# Nanobody design against the Pakpunavirus host nuclease inhibitor protein

Target, the host nuclease inhibitor protein from Pakpunavirus: MATLIIGNVNYHNHRLVDEIAGGAGYKGAARLVDECTRKITLLAPSGISAIDAKERAEVAAMIGEYLLAGFEVSIQH

Starting nanobody, numbered sequentially along the chain: QVQLQESGGGLVQPGGSLRLSCAASGFPGAPPILYWVRQAPEKGLEWVSTILLDDNYAYYKESVKGRFTVSRDNAKNTLYLQMNSLKPEDAAQYYCATAVYFFDFIFEIYRGQGTQVTVSS

Structure prediction before any mutation:
Amino acid sequence: MATLIIGNVNYHNHRLVDEIAGGAGYKGAARLVDECTRKITLLAPSGISAIDAKERAEVAAMIGEYLLAGFEVSIQH
Amino acid sequence: QVQLQESGGGLVQPGGSLRLSCAASGFPGAPPILYWVRQAPEKGLEWVSTILLDDNYAYYKESVKGRFTVSRDNAKNTLYLQMNSLKPEDAAQYYCATAVYFFDFIFEIYRGQGTQVTVSS
Repeated sequence: MATLIIGNVNYHNHRLVDEIAGGAGYKGAARLVDECTRKITLLAPSGISAIDAKERAEVAAMIGEYLLAGFEVSIQH
Repeated sequence: QVQLQESGGGLVQPGGSLRLSCAASGFPGAPPILYWVRQAPEKGLEWVSTILLDDNYAYYKESVKGRFTVSRDNAKNTLYLQMNSLKPEDAAQYYCATAVYFFDFIFEIYRGQGTQVTVSS
């Protein structure tokens, strides 16, 4: 199971985390890890490569939106 | 290292069309994710579209669906953005960008210098 780790969360941007996730079909999926970090568990059990192209593109767009908004993004399997 | 060069911007009237190009080079391997992003004056960067190179699948911001089309030419490492039915709110500096993996599966994003799209009024 793959997990996105969203870092560089702060008081000014924390609501944007859920807004971006919601746009990619992960509404309400962001979980608190600590004050500056959230995680999103991806639906595919074996990570991005196990889901169809549409869902992979939605996840890729979500990653891009987080990066463009100044968040740190990593993925764990 | 990774270099991205956008071109094809210009001035068009509302309802007009433009095709932007993005020449990409310097990847350590084939980049898996390419983006079009834009920035209007005094605004932040806005995601416009994503293309997955392995699947040749594109995903769009809702406000541009049906008007913008992303495509690519793998032989030339070129990404295109066909923009039709342009509106004043589409005026912006347009960038192509890529997210790449580094150590420990950390993503970093790279973009070019951009190309200006102006929609006349």

Binding was never measured; all structures and outcomes here came from a structure prediction model.

1. The mutation I106R, in the binder's CDR3, ranked higher than the starting design. The isoleucine had only grazed target V73 and S74, whereas the arginine packed against S74. A long side chain with a polar tip may have suited this serine on the target's strand better than a branched hydrocarbon did. This candidate became the current lead.

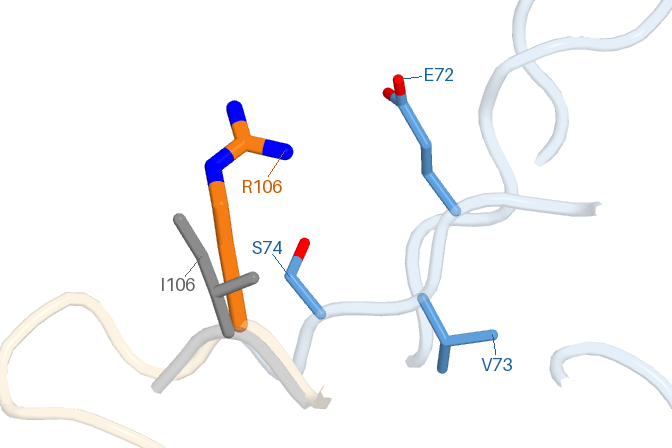
Binder mutation I106R beside target E72, V73 and S74, with the old side chain in gray, the new one in orange and target residues in blue. Dashes in these pictures mark polar contacts in a single prediction; the description keeps to bonds found in a majority of the models.

2. Together, L52A in CDR2 and F107M in CDR3 scored below the current lead. Binder L52 had rested on target R56 and A57, and alanine made no lasting contact in its place. Methionine at 107 kept the backbone hydrogen bond to target V73 and the packing on I63 and I75, but lost the ring's packing on L67, V73 and S74. Both mutations thinned the interface, so neither could be blamed alone, and both were dropped.

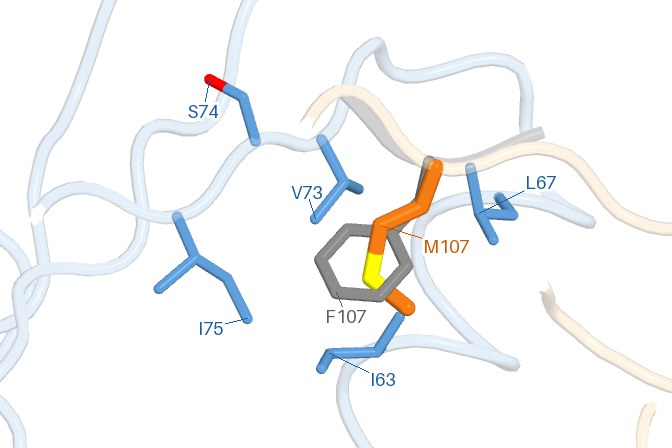
Binder mutation F107M with target I63, L67, V73, S74 and I75.

3. With Y101E in CDR3, the candidate came out ahead in the prediction. The tyrosine had no stable contact with the target, while the glutamate lightly touched target I75 and H77. An acidic group near the terminal histidine may have offered a favorable polar pairing, although such faint contacts were thin evidence. Y101E joined I106R in the current lead.

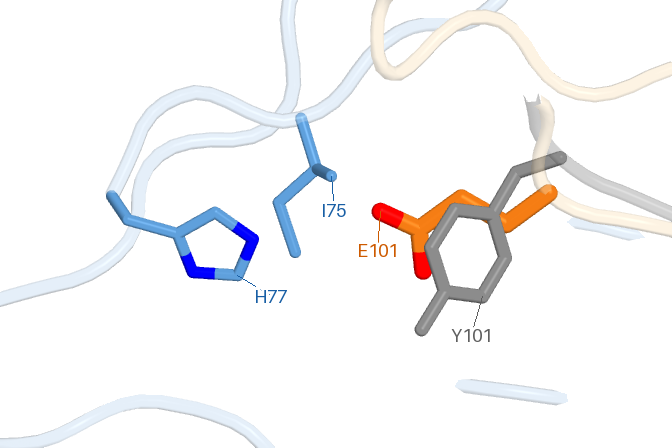
Binder mutation Y101E with target I75 and H77.

4. I109L, also in CDR3, left the ranking essentially unchanged. The isoleucine had packed against target G64, L67 and L68, and leucine retained the contacts with L67 and L68. This hydrophobic stretch of helix appeared to accept either of the two equally sized side chains. The current lead kept I109.

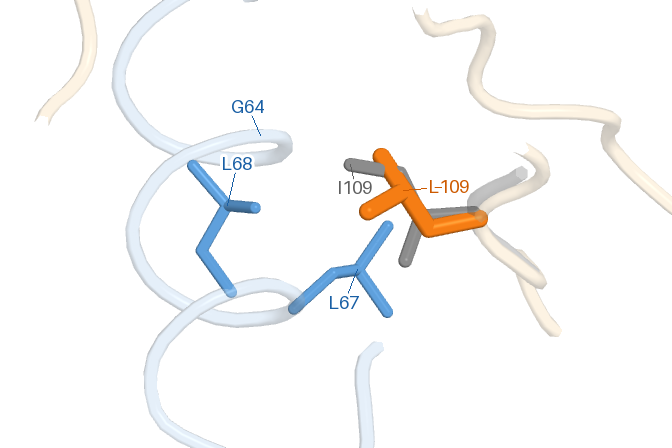
Binder mutation I109L with target G64, L67 and L68.

5. A candidate carrying F107L in CDR3 was predicted to bind worse than the current lead. Leucine preserved the backbone hydrogen bond to target V73 and still packed on I63, L67, V73 and I75. However, it no longer reached S74, and binder F105 lost its packing on target I75. The smaller side chain probably filled the space between the target's helix and strand less completely, and the candidate was set aside.

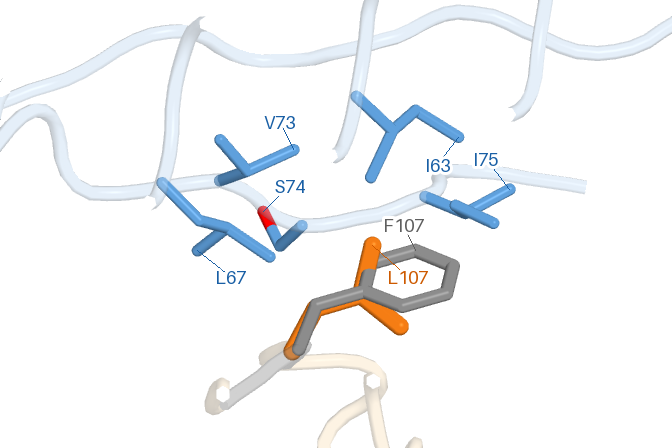
Binder mutation F107L with target I63, L67, V73, S74 and I75.

6. The CDR3 mutation I109Y ranked far lower than the current lead and was not kept. Tyrosine stayed on target L67 and L68 without the contact to G64, and binder T50 gained packing on target A60. The contacts did not explain so large a drop, since leucine had given up G64 at no apparent cost. The bulk of the ring or its polar hydroxyl may have fitted poorly against the helix.

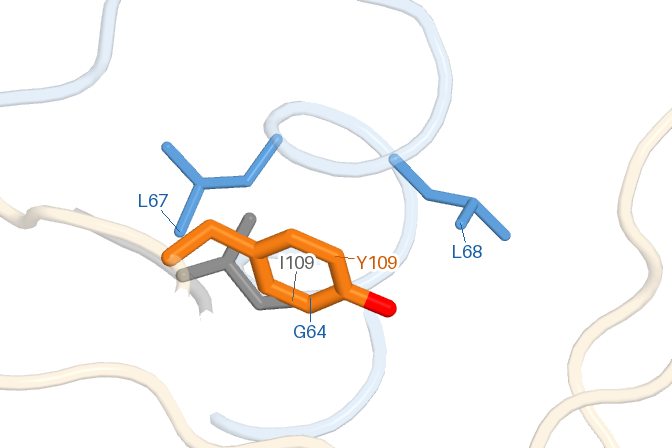
Binder mutation I109Y with target G64, L67 and L68.

7. Pairing A99V with F107L, both in CDR3, gave a candidate that scored above the current lead. Binder V99 brushed target I63 and L67, where alanine had brushed only L67. Binder L107 kept its packing on target I63, V73 and I75 and its backbone bond to V73, but gave up L67 and S74. Elsewhere, binder E101 gained packing on target I75 and a hydrogen bond to H77, binder L52 reached target A53, and binder Y35 lost its hydrogen bond to the backbone of target G64. Because F107L alone had ranked lower, the comparison credited A99V, at least alongside leucine. The larger valine perhaps made up for the lost volume and let the loop settle differently. Both mutations were carried into the current lead.

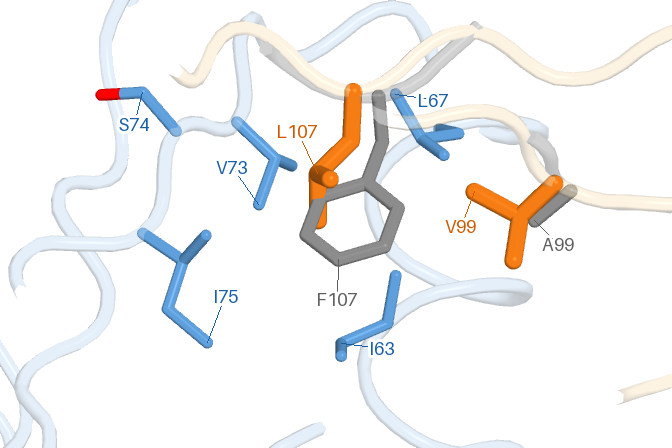
Binder mutations A99V and F107L with target I63, L67, V73, S74 and I75.

8. T50A in CDR2 plus I109W in CDR3 came out far behind in the prediction. Alanine lost the threonine's light contacts with target A57, A60 and A61, while tryptophan added target G64 to the packing on L67 and L68. Binder Y35 came away from target G64, and binder V37 from target L68. Target E65 gained a hydrogen bond from binder W47 and a salt bridge from binder K61, but these evidently did not compensate. Crowding by a large ring at 109 would have fitted the tyrosine result, though T50A could also have contributed. Neither mutation was retained.

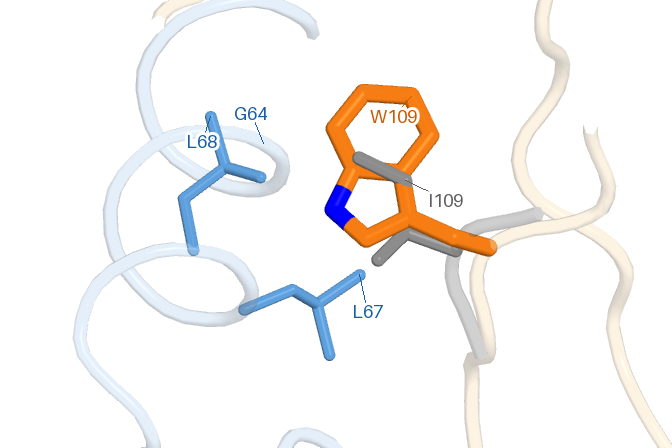
Binder mutation I109W with target G64, L67 and L68.

9. In CDR1, I33V scored about level with the current lead. The shorter side chain reduced the packing on target A60 to a glancing touch, while binder V99 settled against target L67. The extra carbon of isoleucine seemed to matter little, and I33 stayed.

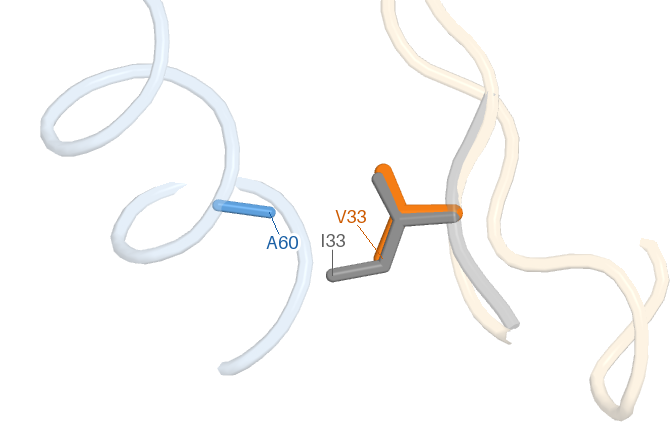
Binder mutation I33V with target A60.

10. Combining G29S in CDR1 with I109L in CDR3 made no appreciable difference to the ranking. Neither glycine nor serine at 29 held a contact with the target, and leucine covered target L67 and L68 just as isoleucine had. This agreed with the earlier tolerance of leucine at 109, and the current lead stood.

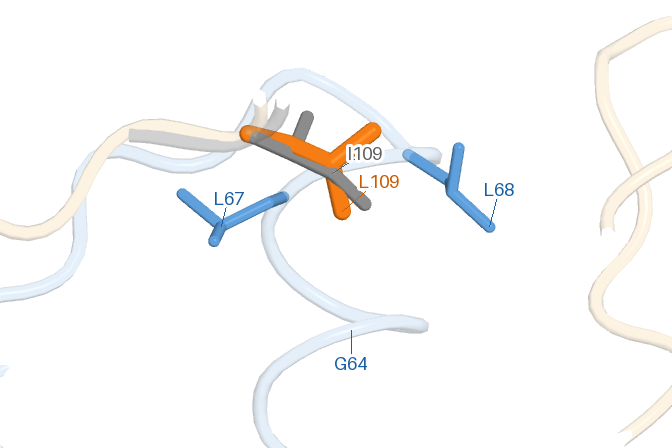
Binder mutation I109L with target G64, L67 and L68.

11. D55E in CDR2 was expected to leave affinity much as it was. Glutamate reproduced both the aspartate's packing on target A53 and its salt bridge with R56. Binder D54 also formed a salt bridge with that arginine, and binder V99 packed on target L67. The site apparently had room for either acid, but the added contacts brought no clear gain and the mutation was not adopted.

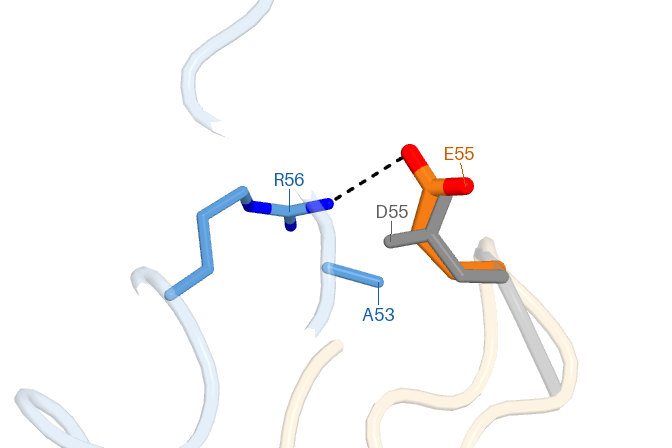
Binder mutation D55E with target A53 and R56.

12. Y57A, another CDR2 mutation, was predicted to bind far worse. The tyrosine had lain across target A53, K54 and A57, whereas alanine reached only A53. Binder L52 and D55 both lost their packing on target A53, and binder E101 lost its packing on target I75. New contacts from binder D54 to target R56 and from binder V99 to target I63 and L67 did not rescue the candidate. Alanines leave a flat patch on a helix that a broad ring can cover well, and this ring may also have steadied its CDR2 neighbors. The current lead kept Y57.

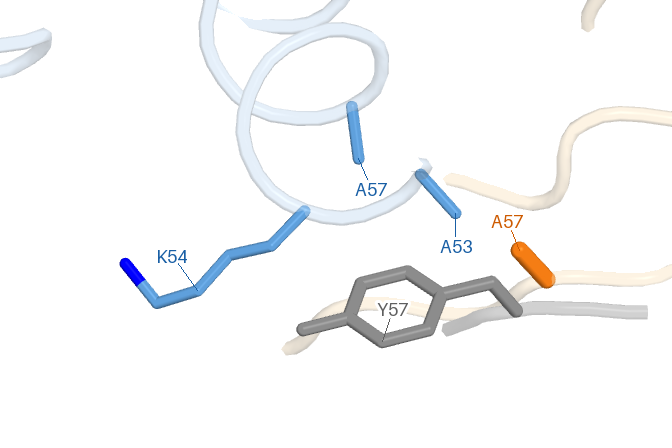
Binder mutation Y57A with target A53, K54 and A57.

13. The candidate with D55V in CDR2 ranked on a par with the current lead. Valine could not form the salt bridge and only skimmed target A53 and R56. Binder D54 paired with R56 instead, and binder V99 packed against target I63 and L67. The neighboring acid may have covered for the loss, so the result did not show that charge pairing with the arginine was dispensable. D55 was retained.

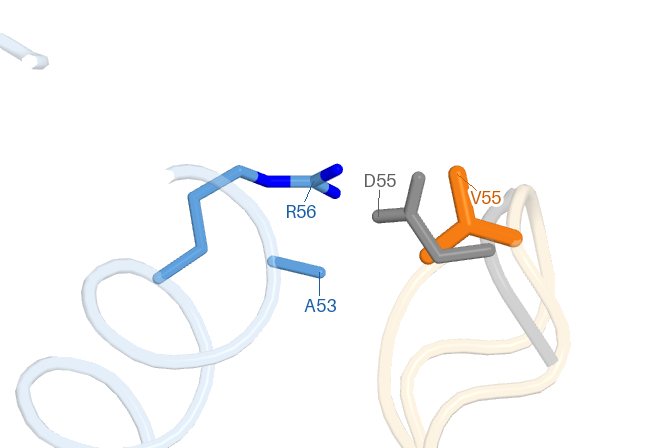
Binder mutation D55V with target A53 and R56.

14. L34I in CDR1, made together with I109L in CDR3, scored much the same as the current lead. Binder position 34 had no persistent target contact with either side chain, and leucine at 109 again sat on target L67 and L68. Both swaps conserved size and hydrophobicity, which probably explained the small effect. Neither was carried forward.

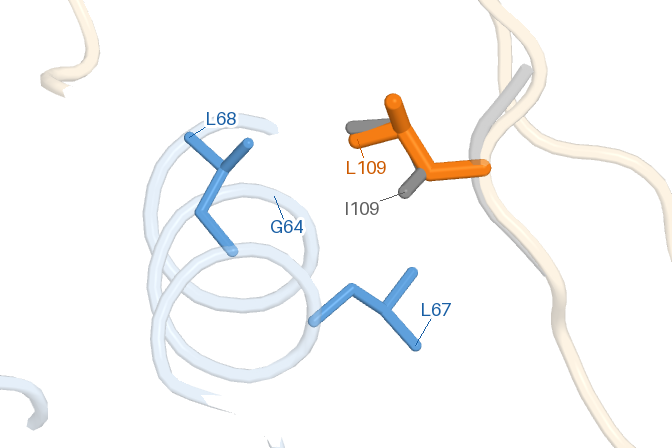
Binder mutation I109L with target G64, L67 and L68.

15. Y35M in CDR1 was expected to reduce affinity. The tyrosine had packed on target A60 and G64 and hydrogen-bonded to the backbone of A60. Methionine kept only the G64 contact, although binder V99 gained packing on target I63 and L67. Small residues leave a helix backbone accessible, and tyrosine likely exploited this with a flat ring and a hydroxyl, both of which methionine lacks. The mutation was discarded.

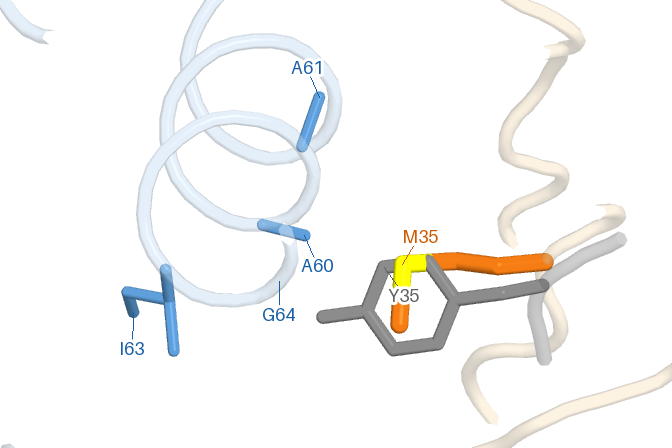
Binder mutation Y35M with target A60, A61, I63 and G64.

16. With Y57D in CDR2, the candidate scored far below the current lead. Aspartate packed only on target A53, giving up K54 and A57, and formed no salt bridge with the lysine. Binder L52 and D55 again lost their packing on target A53, and binder E101 lost its hydrogen bond to target H77, while binder V99 gained target I63 and L67. Taken with Y57A, this suggested that the position needed the ring's broad surface, which a short side chain could not supply whether charged or not. Y57 stayed.

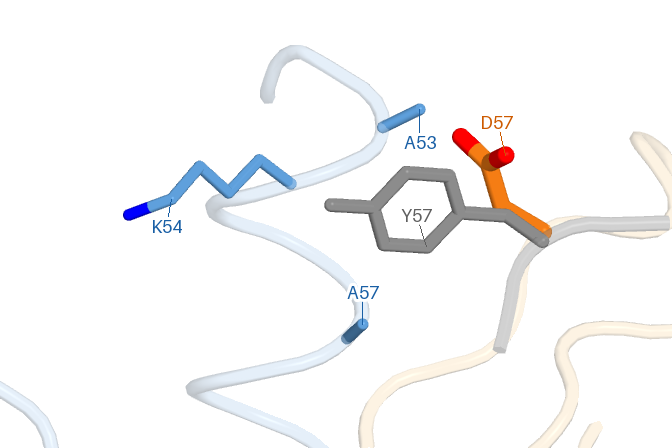
Binder mutation Y57D with target A53, K54 and A57.

17. The CDR3 pair V99R and I109W ranked far lower and was rejected. In the current lead, binder V99 lay at the edge of target I63 and L67, and binder I109 packed on target L67 and L68. The mutant could not be placed reliably on the target, so there were no new contacts to interpret. A long charged side chain and a bulky ring were plausibly too much for this hydrophobic patch, but their effects could not be separated.

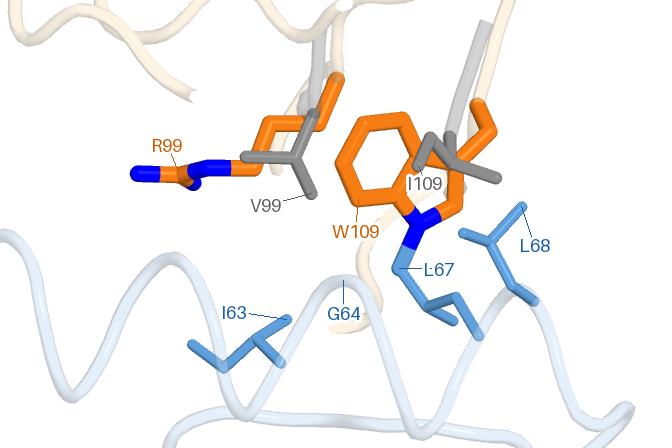
Binder mutations V99R and I109W with target I63, G64, L67 and L68.

18. E108I in CDR3 came out behind the current lead in the prediction. The glutamate had made only marginal contact with target L67 and isoleucine made none that lasted, while binder V99 gained packing on that same leucine. These small shifts did not account for the decline. E108 was kept.

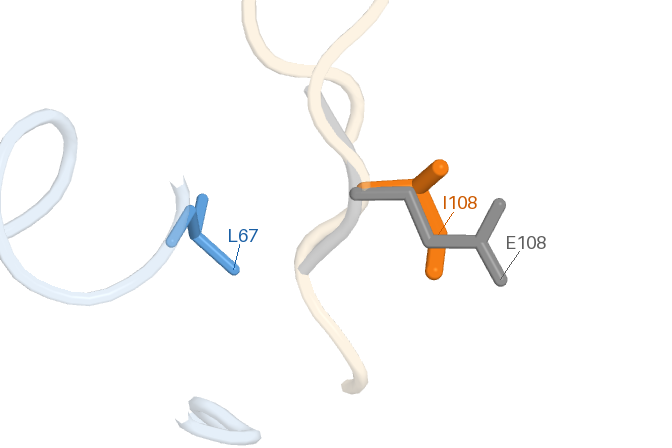
Binder mutation E108I with target L67.

The best design overall was candidate 7, which carried A99V, Y101E, I106R and F107L, all in CDR3. It ranked far higher than the starting nanobody, and its interface was predicted with confidence.

Final sequence: QVQLQESGGGLVQPGGSLRLSCAASGFPGAPPILYWVRQAPEKGLEWVSTILLDDNYAYYKESVKGRFTVSRDNAKNTLYLQMNSLKPEDAAQYYCATVVEFFDFRLEIYRGQGTQVTVSS

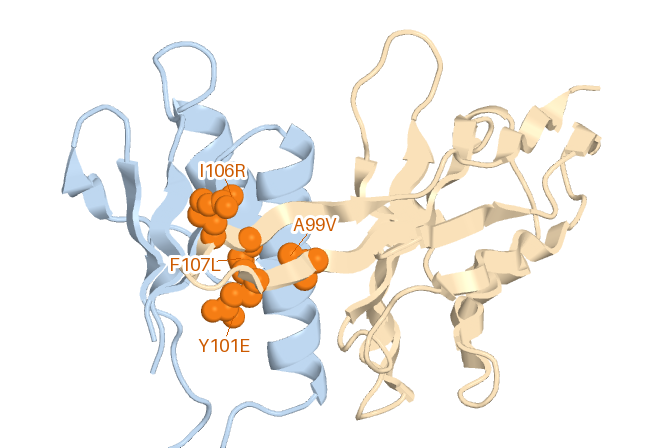
The whole final complex, with the target in pale blue, the binder in pale orange and the side chains that differ from the start as orange spheres.

Along the target's alanine-rich helix, the predictions favored broad aromatic side chains. Binder Y57 covered target A53, K54 and A57, and binder Y35 covered target A60 and G64 while bonding to the helix backbone. Binder L52 added packing on target A53, R56 and A57. Binder W47 and Y59 also lay on the helix, and binder V37 and L45 met target L68, but these four were never varied. Binder position 33 tolerated valine, and 55 accepted glutamate or valine, with an acid at 54 or 55 pairing with target R56 in each case.

Around target I63, L67 and L68, the predictions favored medium-sized aliphatic side chains on the binder: valine at 99 together with leucine at 107, and isoleucine or leucine at 109. Along the target's strand, binder F105 and L107 made backbone hydrogen bonds to target I75 and V73, respectively. Polar side chains were preferred beside them, with binder R106 against target S74 and binder E101 reaching target H77.

The binder changes to avoid, according to the predictions, were short side chains at 57, large rings at 109, methionine at 35, isoleucine at 108, and leucine at 107 without valine at 99. L52A, F107M, T50A and V99R appeared only in pairs that ranked lower, so their individual costs remained unknown.